# Mutating a helical minibinder against a pyridoxal phosphate homeostasis protein

The binder covers a mostly helical patch on the pyridoxal phosphate homeostasis protein of Parabasalia, where small and hydrophobic side chains lie among charged ones. It is 81 residues long and meets this surface with its first and third helices. Every structure and outcome described here is computed, and none has been measured.

Target sequence: MTESHVAENYKHINEIVKNLSSTAHLVCVSKTKPIEDLKQVFEAGGRIFGENYVDEIITKGPQLPDAQFHMIGHLQSNKVAKLCKVENLVMIQSIDSKELATKVDKQYVNRKPLEVLIQINTSAEPQKSGIANGAEASELAKFIVENCHNLKFRGVMTIGETGEASRDFACLVEERRRIAGELGMKPEDLELSMGMSADYELALKMGATFVRVGSSIFGPRIYPNKK

Starting binder: SIREEIIRLFEAWVKALREGNDKEAHRLGMILAKKIRNAQKSGLIREDEEEFKIMLAIARAFAEEYREKNGLPPYSAVENQ

This is the structural model for those sequences.
């Protein structure tokens, strides 16, 4: 019997990730994909799934209880309460305001703090997702650490701009370095979530600790079956 | 002090990148890469210090991209000059 194409794609991508970084984690971006695809990736060794939409985490999370789910998309305030009830939600990567952080902090009533990343806009376009870099990003990180006792600040994330990978990744590395220093931490104590299907190899070489790969795993068969 | 110099140079390099000043970013990135490598060769910075290892990798990656885009010899061909 042949292994599914998503399982084969996952194994190939995961091998590249492990060859480029002994410590980075592959986030399998499963937005819009049926639970059967996630189960095939899980059977192949995948353990971390990233979702853009709260309703998909609510549906998929319970069906794969041994997997870890990350919320990586825009989080609407009115969806926070439902999101926080998902038992295998382990991280929100897309915190971009004090208001959102406060809402999540109030709604998350678990014994173990929820790990969060702040999403930083590393592009030149102010309308792009994420909090502005510099003082605003620093203030948000400090606010979470000092005021959000149900959350644990773990690092920074960017989506970036198509064609600007080197700029976006360099900017995020500098943001992590600066924020870590302001918190009395080493930069490597904070996560660096950057890199997607088109540029995750570059991101790993530039120090990414999470890479978020969707279409290269869940898209068409890329690698022939070698049986 | 060498670490402080490298960090200041990295900050200036990122600033040039944010401003879209690719020529200045290339100039600063080349200087940054050389300064880190020289500090590693002389033992002032260990090669396993993660922060500087990442800075060096980023500077090299950007230099390769810039030089390819502009028809220049690859950074790997000029790194030791």
């Amino acid at each position: 019997m042949t292994e599914s194409h998503v399982a084969e794609n996952y194994k190939h991508i995961n091998e590249i990730v492990k060859n480029l970084s002994s410590t980075a984690h592959l986030v399998c971006v499963s937005k819009t994909k049926p639970i059967e695809d996630l189960k095939q990736v899980f059977e192949a060794g995948g353990r971390i799934f990233g979702e853009n939409y709260v309703d998909e985490i609510i549906t998929k999370g319970p069906q794969l209880p041994d997997a870890q789910f990350h919320m990586i998309g825009h989080l609407q305030s009115n969806k926070v309460a439902k999101l926080c009830k998902v038992e295998n939600l382990v991280m929100i990567q897309s915190i971009d305001s004090k208001e959102l952080a406060t809402k999540v902090d109030k709604q998350y009533v678990n014994r173990k703090p929820l790990e969060v990343l702040i999403q930083i806009n590393t592009s030149a376009e102010p309308q792009k997702s994420g909090i502005a870099n510099g003082a605003e990003a620093s203030e948000l990180a400090k606010f979470i650490v000092e005021n959000c006792h149900n959350l644990k600040f773990r690092g920074v994330m960017t989506i970036g701009e198509t064609g600007e990978a080197s700029r976006d990744f360099a900017c995020l590395v500098e943001e992590r370095r600066r924020i870590a220093g302001e918190l009395g931490m080493k930069p490597e104590d904070l996560e660096l979530s950057m890199g997607m299907s088109a540029d995750y190899e570059l991101a790993l070489k530039m120090g990414a600790t999470f890479v978020r790969v969707g279409s290269s795993i869940f898209g068409p068969r890329i690698y022939p079956n070698k049986k | 002090s060498i670490r402080e110099e490298i960090i200041r140079l990295f900050e200036a390099w990122v600033k040039a990148l944010r401003e879209g000043n690719d020529k200045e970013a290339h100039r600063l990135g080349m200087i940054l890469a050389k300064k880190i490598r020289n500090a590693q060769k002389s033992g002032l910075i260990r090669e396993d210090e993660e922060e500087f290892k990442i800075m060096l990798a980023i500077a090299r990656a950007f230099a390769e991209e810039y030089r390819e885009k502009n028809g220049l010899p690859p950074y790997s061909a000029v790194e030791n000059q």

Each mutant is made from, and compared with, the parent sequence, meaning the best design so far.

## I58Y

Binder residue I58, in helix 3, rests against A170, V173 and M206 of the target. The I58Y mutant is predicted to bind much less strongly. It cannot be placed reliably on the target, so its contacts are unknown. A plausible reason is that this hydrophobic patch fits the compact, branched isoleucine and cannot accommodate a long ring with a polar tip.

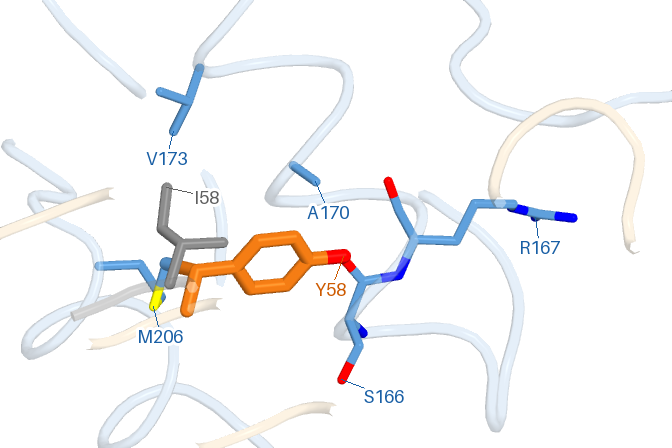
I58Y near target residues A170, V173 and M206, with the old side chain in gray, the new one in orange and the target's residues in blue. Throughout, dashed lines are the polar contacts of just the one model drawn; the text goes by what most predictions agree on, which may be fewer bonds.

## R18F/E51K

R18, in binder helix 1, touches the target's C171, while E51, in helix 3, lies against its R177 and P187. The model says R18F/E51K greatly weakens the interface. No dependable binding mode emerges. Lysine would bring a positive charge close to the target's R177, but the two mutations arrive together and neither can be singled out.

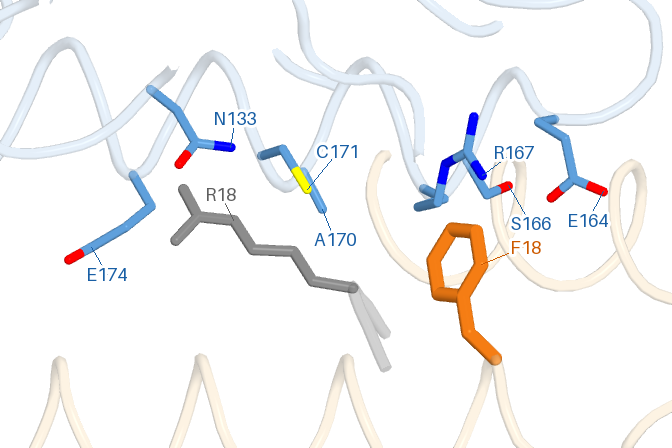
R18F, overlaid on the parent's pose, near target residues N133, R167, C171 and E174.

## F10L

Here F10L is examined, replacing a helix 1 ring that contacts V173 and E174 of the target. Predicted binding is sharply diminished, and the binder's position becomes uncertain. Leucine is also hydrophobic, so the size and flat shape of phenylalanine seem to matter.

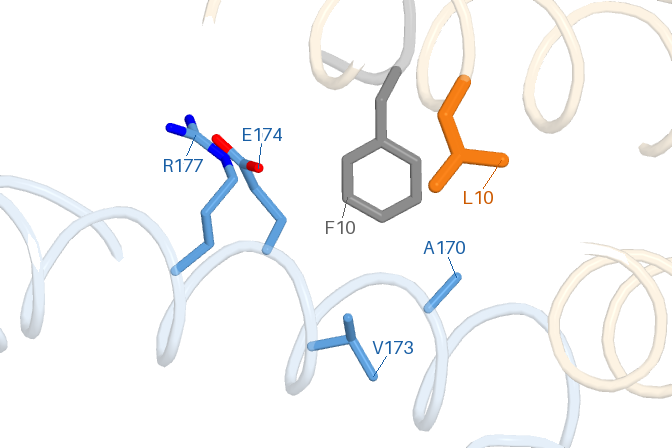
F10L, overlaid on the parent's pose, near target residues V173, E174 and R177.

## E51G

This mutation removes the binder side chain that lies against the target's R177 and P187. The E51G mutant is expected to bind less strongly. The model offers no trustworthy complex. Glycine gives up a negative charge near the arginine and tends to destabilize helices, and either could contribute.

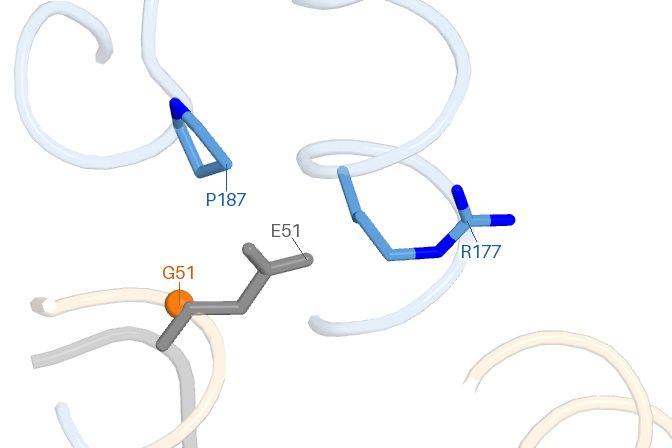
E51G near target residues R177 and P187.

## E50L

E50, in binder helix 3, touches the target's E188. The model says E50L weakens the interface severely, leaving no well-defined arrangement of the two chains. Removing one of two neighboring acids might seem helpful, and the parent's contacts do not explain the loss.

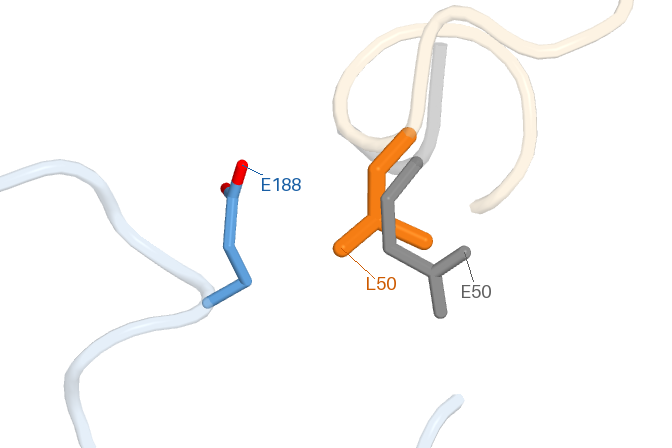
E50L beside target residue E188.

## V14Y

Here V14Y is examined, at a helix 1 position that meets C171 and E174 of the target. Predicted binding is essentially unaffected. Tyrosine touches the same residues, but the binder's I7 and E51 lose contact with the target's R177, and its F10 loses contact with V173. The ring appears to fit at some cost to neighboring contacts, and the parent keeps valine.

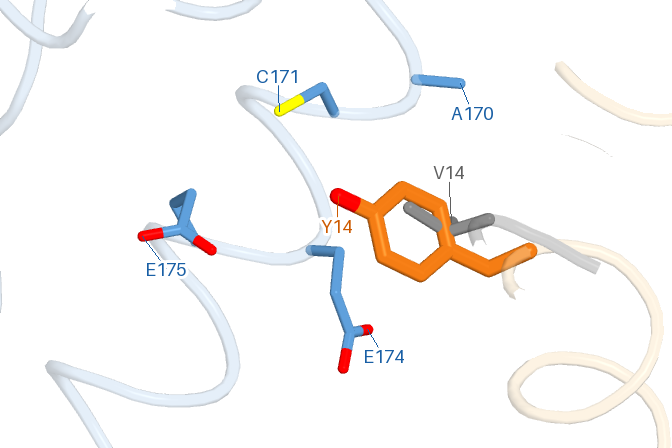
V14Y near target residues A170, C171, E174 and E175.

## R18Q

The binder's R18, which touches the target's C171, is now changed alone. The R18Q mutant is predicted to bind about as strongly as the parent. Glutamine preserves the C171 contact, which suggests that a positive charge is dispensable here. With nothing gained, arginine stays.

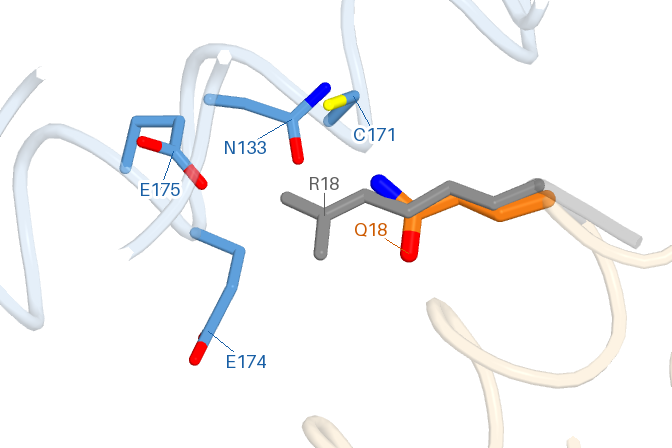
R18Q near target residues N133, C171, E174 and E175.

## R18E

The same binder arginine, next to the target's C171, becomes an acid. The model says R18E greatly weakens the interface, and it finds no reliable placement. Glutamate is nearly the size of the tolerated glutamine, so charge is the likely cause: the target's E174 and E175 are nearby and could repel it.

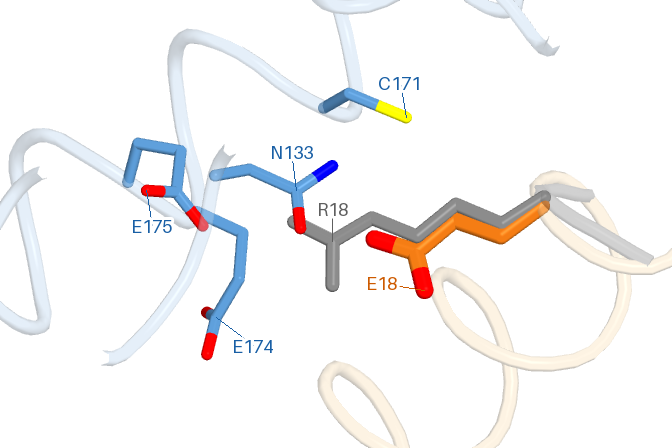
R18E, overlaid on the parent's pose, near target residues C171, E174 and E175.

## E11S

Here E11S is examined. E11, in binder helix 1, lies against the target's R177 and forms a salt bridge with it, but also sits close to the like-charged E174. Predicted binding is enhanced by the mutation. Serine forms hydrogen bonds to both E174 and R177. Its small, neutral hydroxyl can donate and accept, so it probably relieves the repulsion while still engaging the arginine. E11S enters the parent sequence.

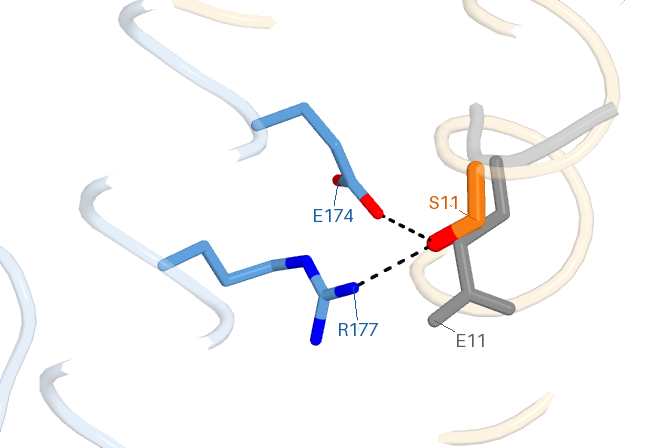
E11S with target residues E174 and R177.

## I54S/F62W

Both positions are in binder helix 3, where I54 contacts the target's V173 and G207, and F62 contacts its S166. The I54S/F62W mutant is predicted to bind more strongly. S54 touches the target's M206 and forms a hydrogen bond to its backbone, while W62 stays against S166. Elsewhere, the binder's V14 gains contact with the target's A170 and its L17 with R167, while its E51 loses its close contact with P187.

The smaller residue at position 54 may let the binder settle differently, although the gain cannot be assigned to either mutation alone. Both are carried forward.

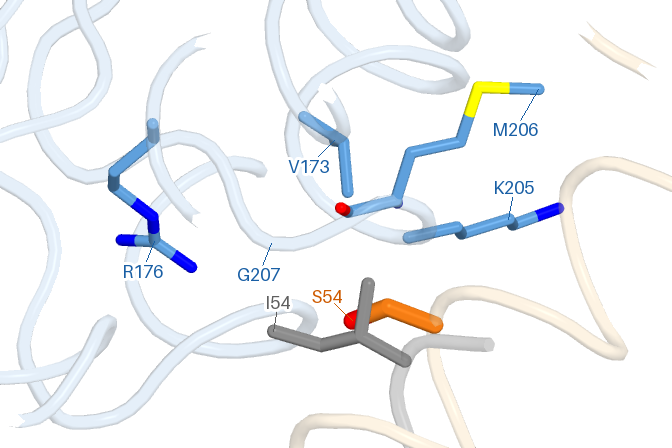
I54S near target residues V173, K205, M206 and G207.

## W13F

W13, in binder helix 1, rests on the target's A170. The model says W13F strengthens the interface. Yet F13 makes no consistent contact with the target. The binder's W62 also loses its contact with S166, and S54 no longer presses against M206, though it keeps the backbone hydrogen bond. These contacts do not account for the gain; perhaps the smaller ring fits better within the binder. W13F joins the parent sequence.

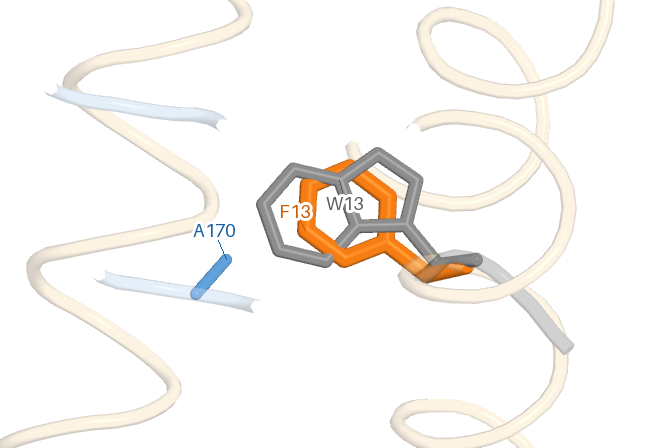
W13F near target residue A170.

## I58M

Here I58M is examined, changing the binder isoleucine that still meets A170, V173 and M206 of the target. Predicted binding is greatly diminished, with no credible complex. Methionine is hydrophobic and similar in volume, but longer, unbranched and more flexible. Together with I58Y, this suggests that the patch selects for the shape of isoleucine.

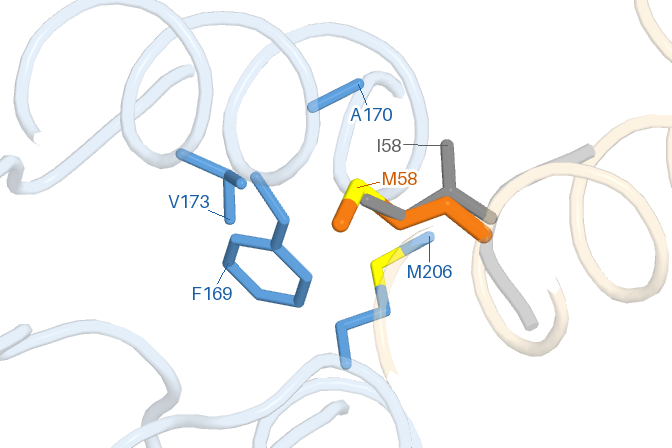
I58M near target residues F169, A170, V173 and M206.

## R18W

In the current parent, the binder's R18 touches the target's C171 and forms hydrogen bonds to N133 and to the backbone of T122 and S123 in the target's loops. The R18W mutant is expected to bind about as strongly. Tryptophan keeps a hydrogen bond to the S123 backbone and lies against S123 and A124, while the binder's L17 loses contact with the target's R167. New packing seems to offset the lost interactions, so a large ring can be tolerated here. The parent retains arginine.

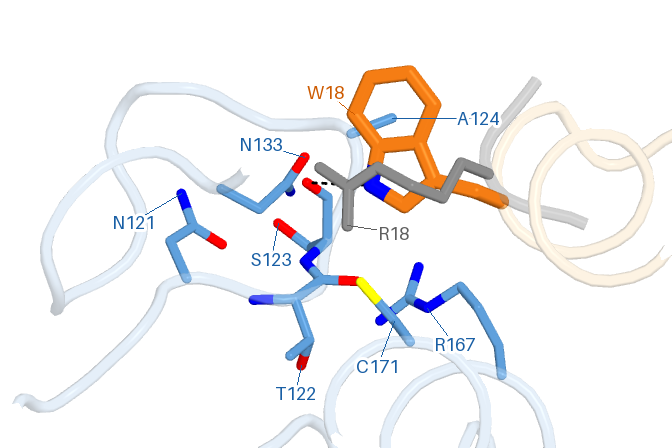
R18W near target residues T122, S123, A124, N133 and C171.

## E51R/E65K

In binder helix 3, E51 now only grazes the target's R177 and P187, while E65 forms a hydrogen bond to its S166. The model says E51R/E65K severely weakens the interface, and the binding mode is left unresolved. Both mutations reverse a charge. R51 could be repelled by the target's R177, and K65 could not accept a hydrogen bond from S166, but their effects are not separable.

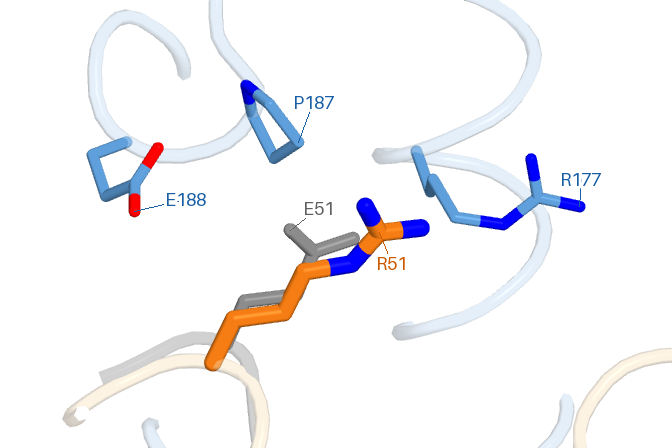
E51R, overlaid on the parent's pose, near target residues R177, P187 and E188.

## E51V

Here E51V is examined, altering only the binder glutamate that brushes the target's R177 and P187. Predicted binding is strongly diminished, even though valine makes contact with P187. Every mutant lacking E51 fares worse than its parent, so the acid may contribute through longer-range attraction to R177 or by stabilizing the binder itself. A light contact does not mean that a residue is expendable.

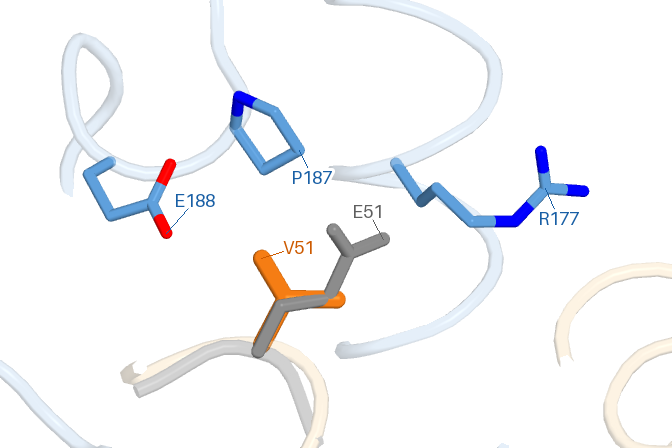
E51V near target residues R177, P187 and E188.

## The resulting design

The best design is E11S/W13F/I54S/F62W. It is predicted to bind far better than the starting binder, and its interface is modelled with confidence.

Final binder: SIREEIIRLFSAFVKALREGNDKEAHRLGMILAKKIRNAQKSGLIREDEEEFKSMLAIARAWAEEYREKNGLPPYSAVENQ

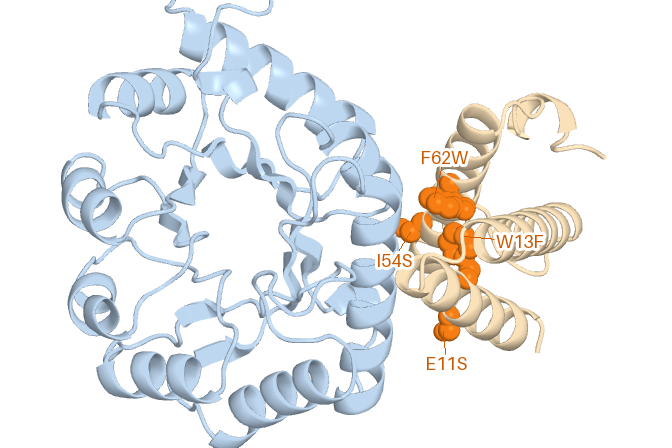
The whole final complex, with the target in pale blue, the binder in pale orange and the side chains that differ from the start as orange spheres.

## What this target wants from a binder

The predictions favor a closely fitted hydrophobic center: binder F10 against the target's V173 and E174, and binder I58 against its A170, V173 and M206. Leucine at position 10 and tyrosine or methionine at position 58 are best avoided. Binder residues I7, V14 and L17 extend this contact along the target helix from R177 to R167, and tyrosine at position 14 offers no advantage.

Around this center, the predictions favor hydrogen bonding. A small, neutral serine at binder position 11 suits the target's E174 and R177 better than an acid does. Binder S54, tested only together with W62, reaches the backbone of the target's M206, and binder E65 pairs with its S166. Binder position 18 accepts arginine, glutamine or tryptophan, but glutamate is disfavored.

Finally, the predictions favor phenylalanine over tryptophan at binder position 13, and keeping the binder's E50 and E51, although direct contacts with the target explain little of these preferences.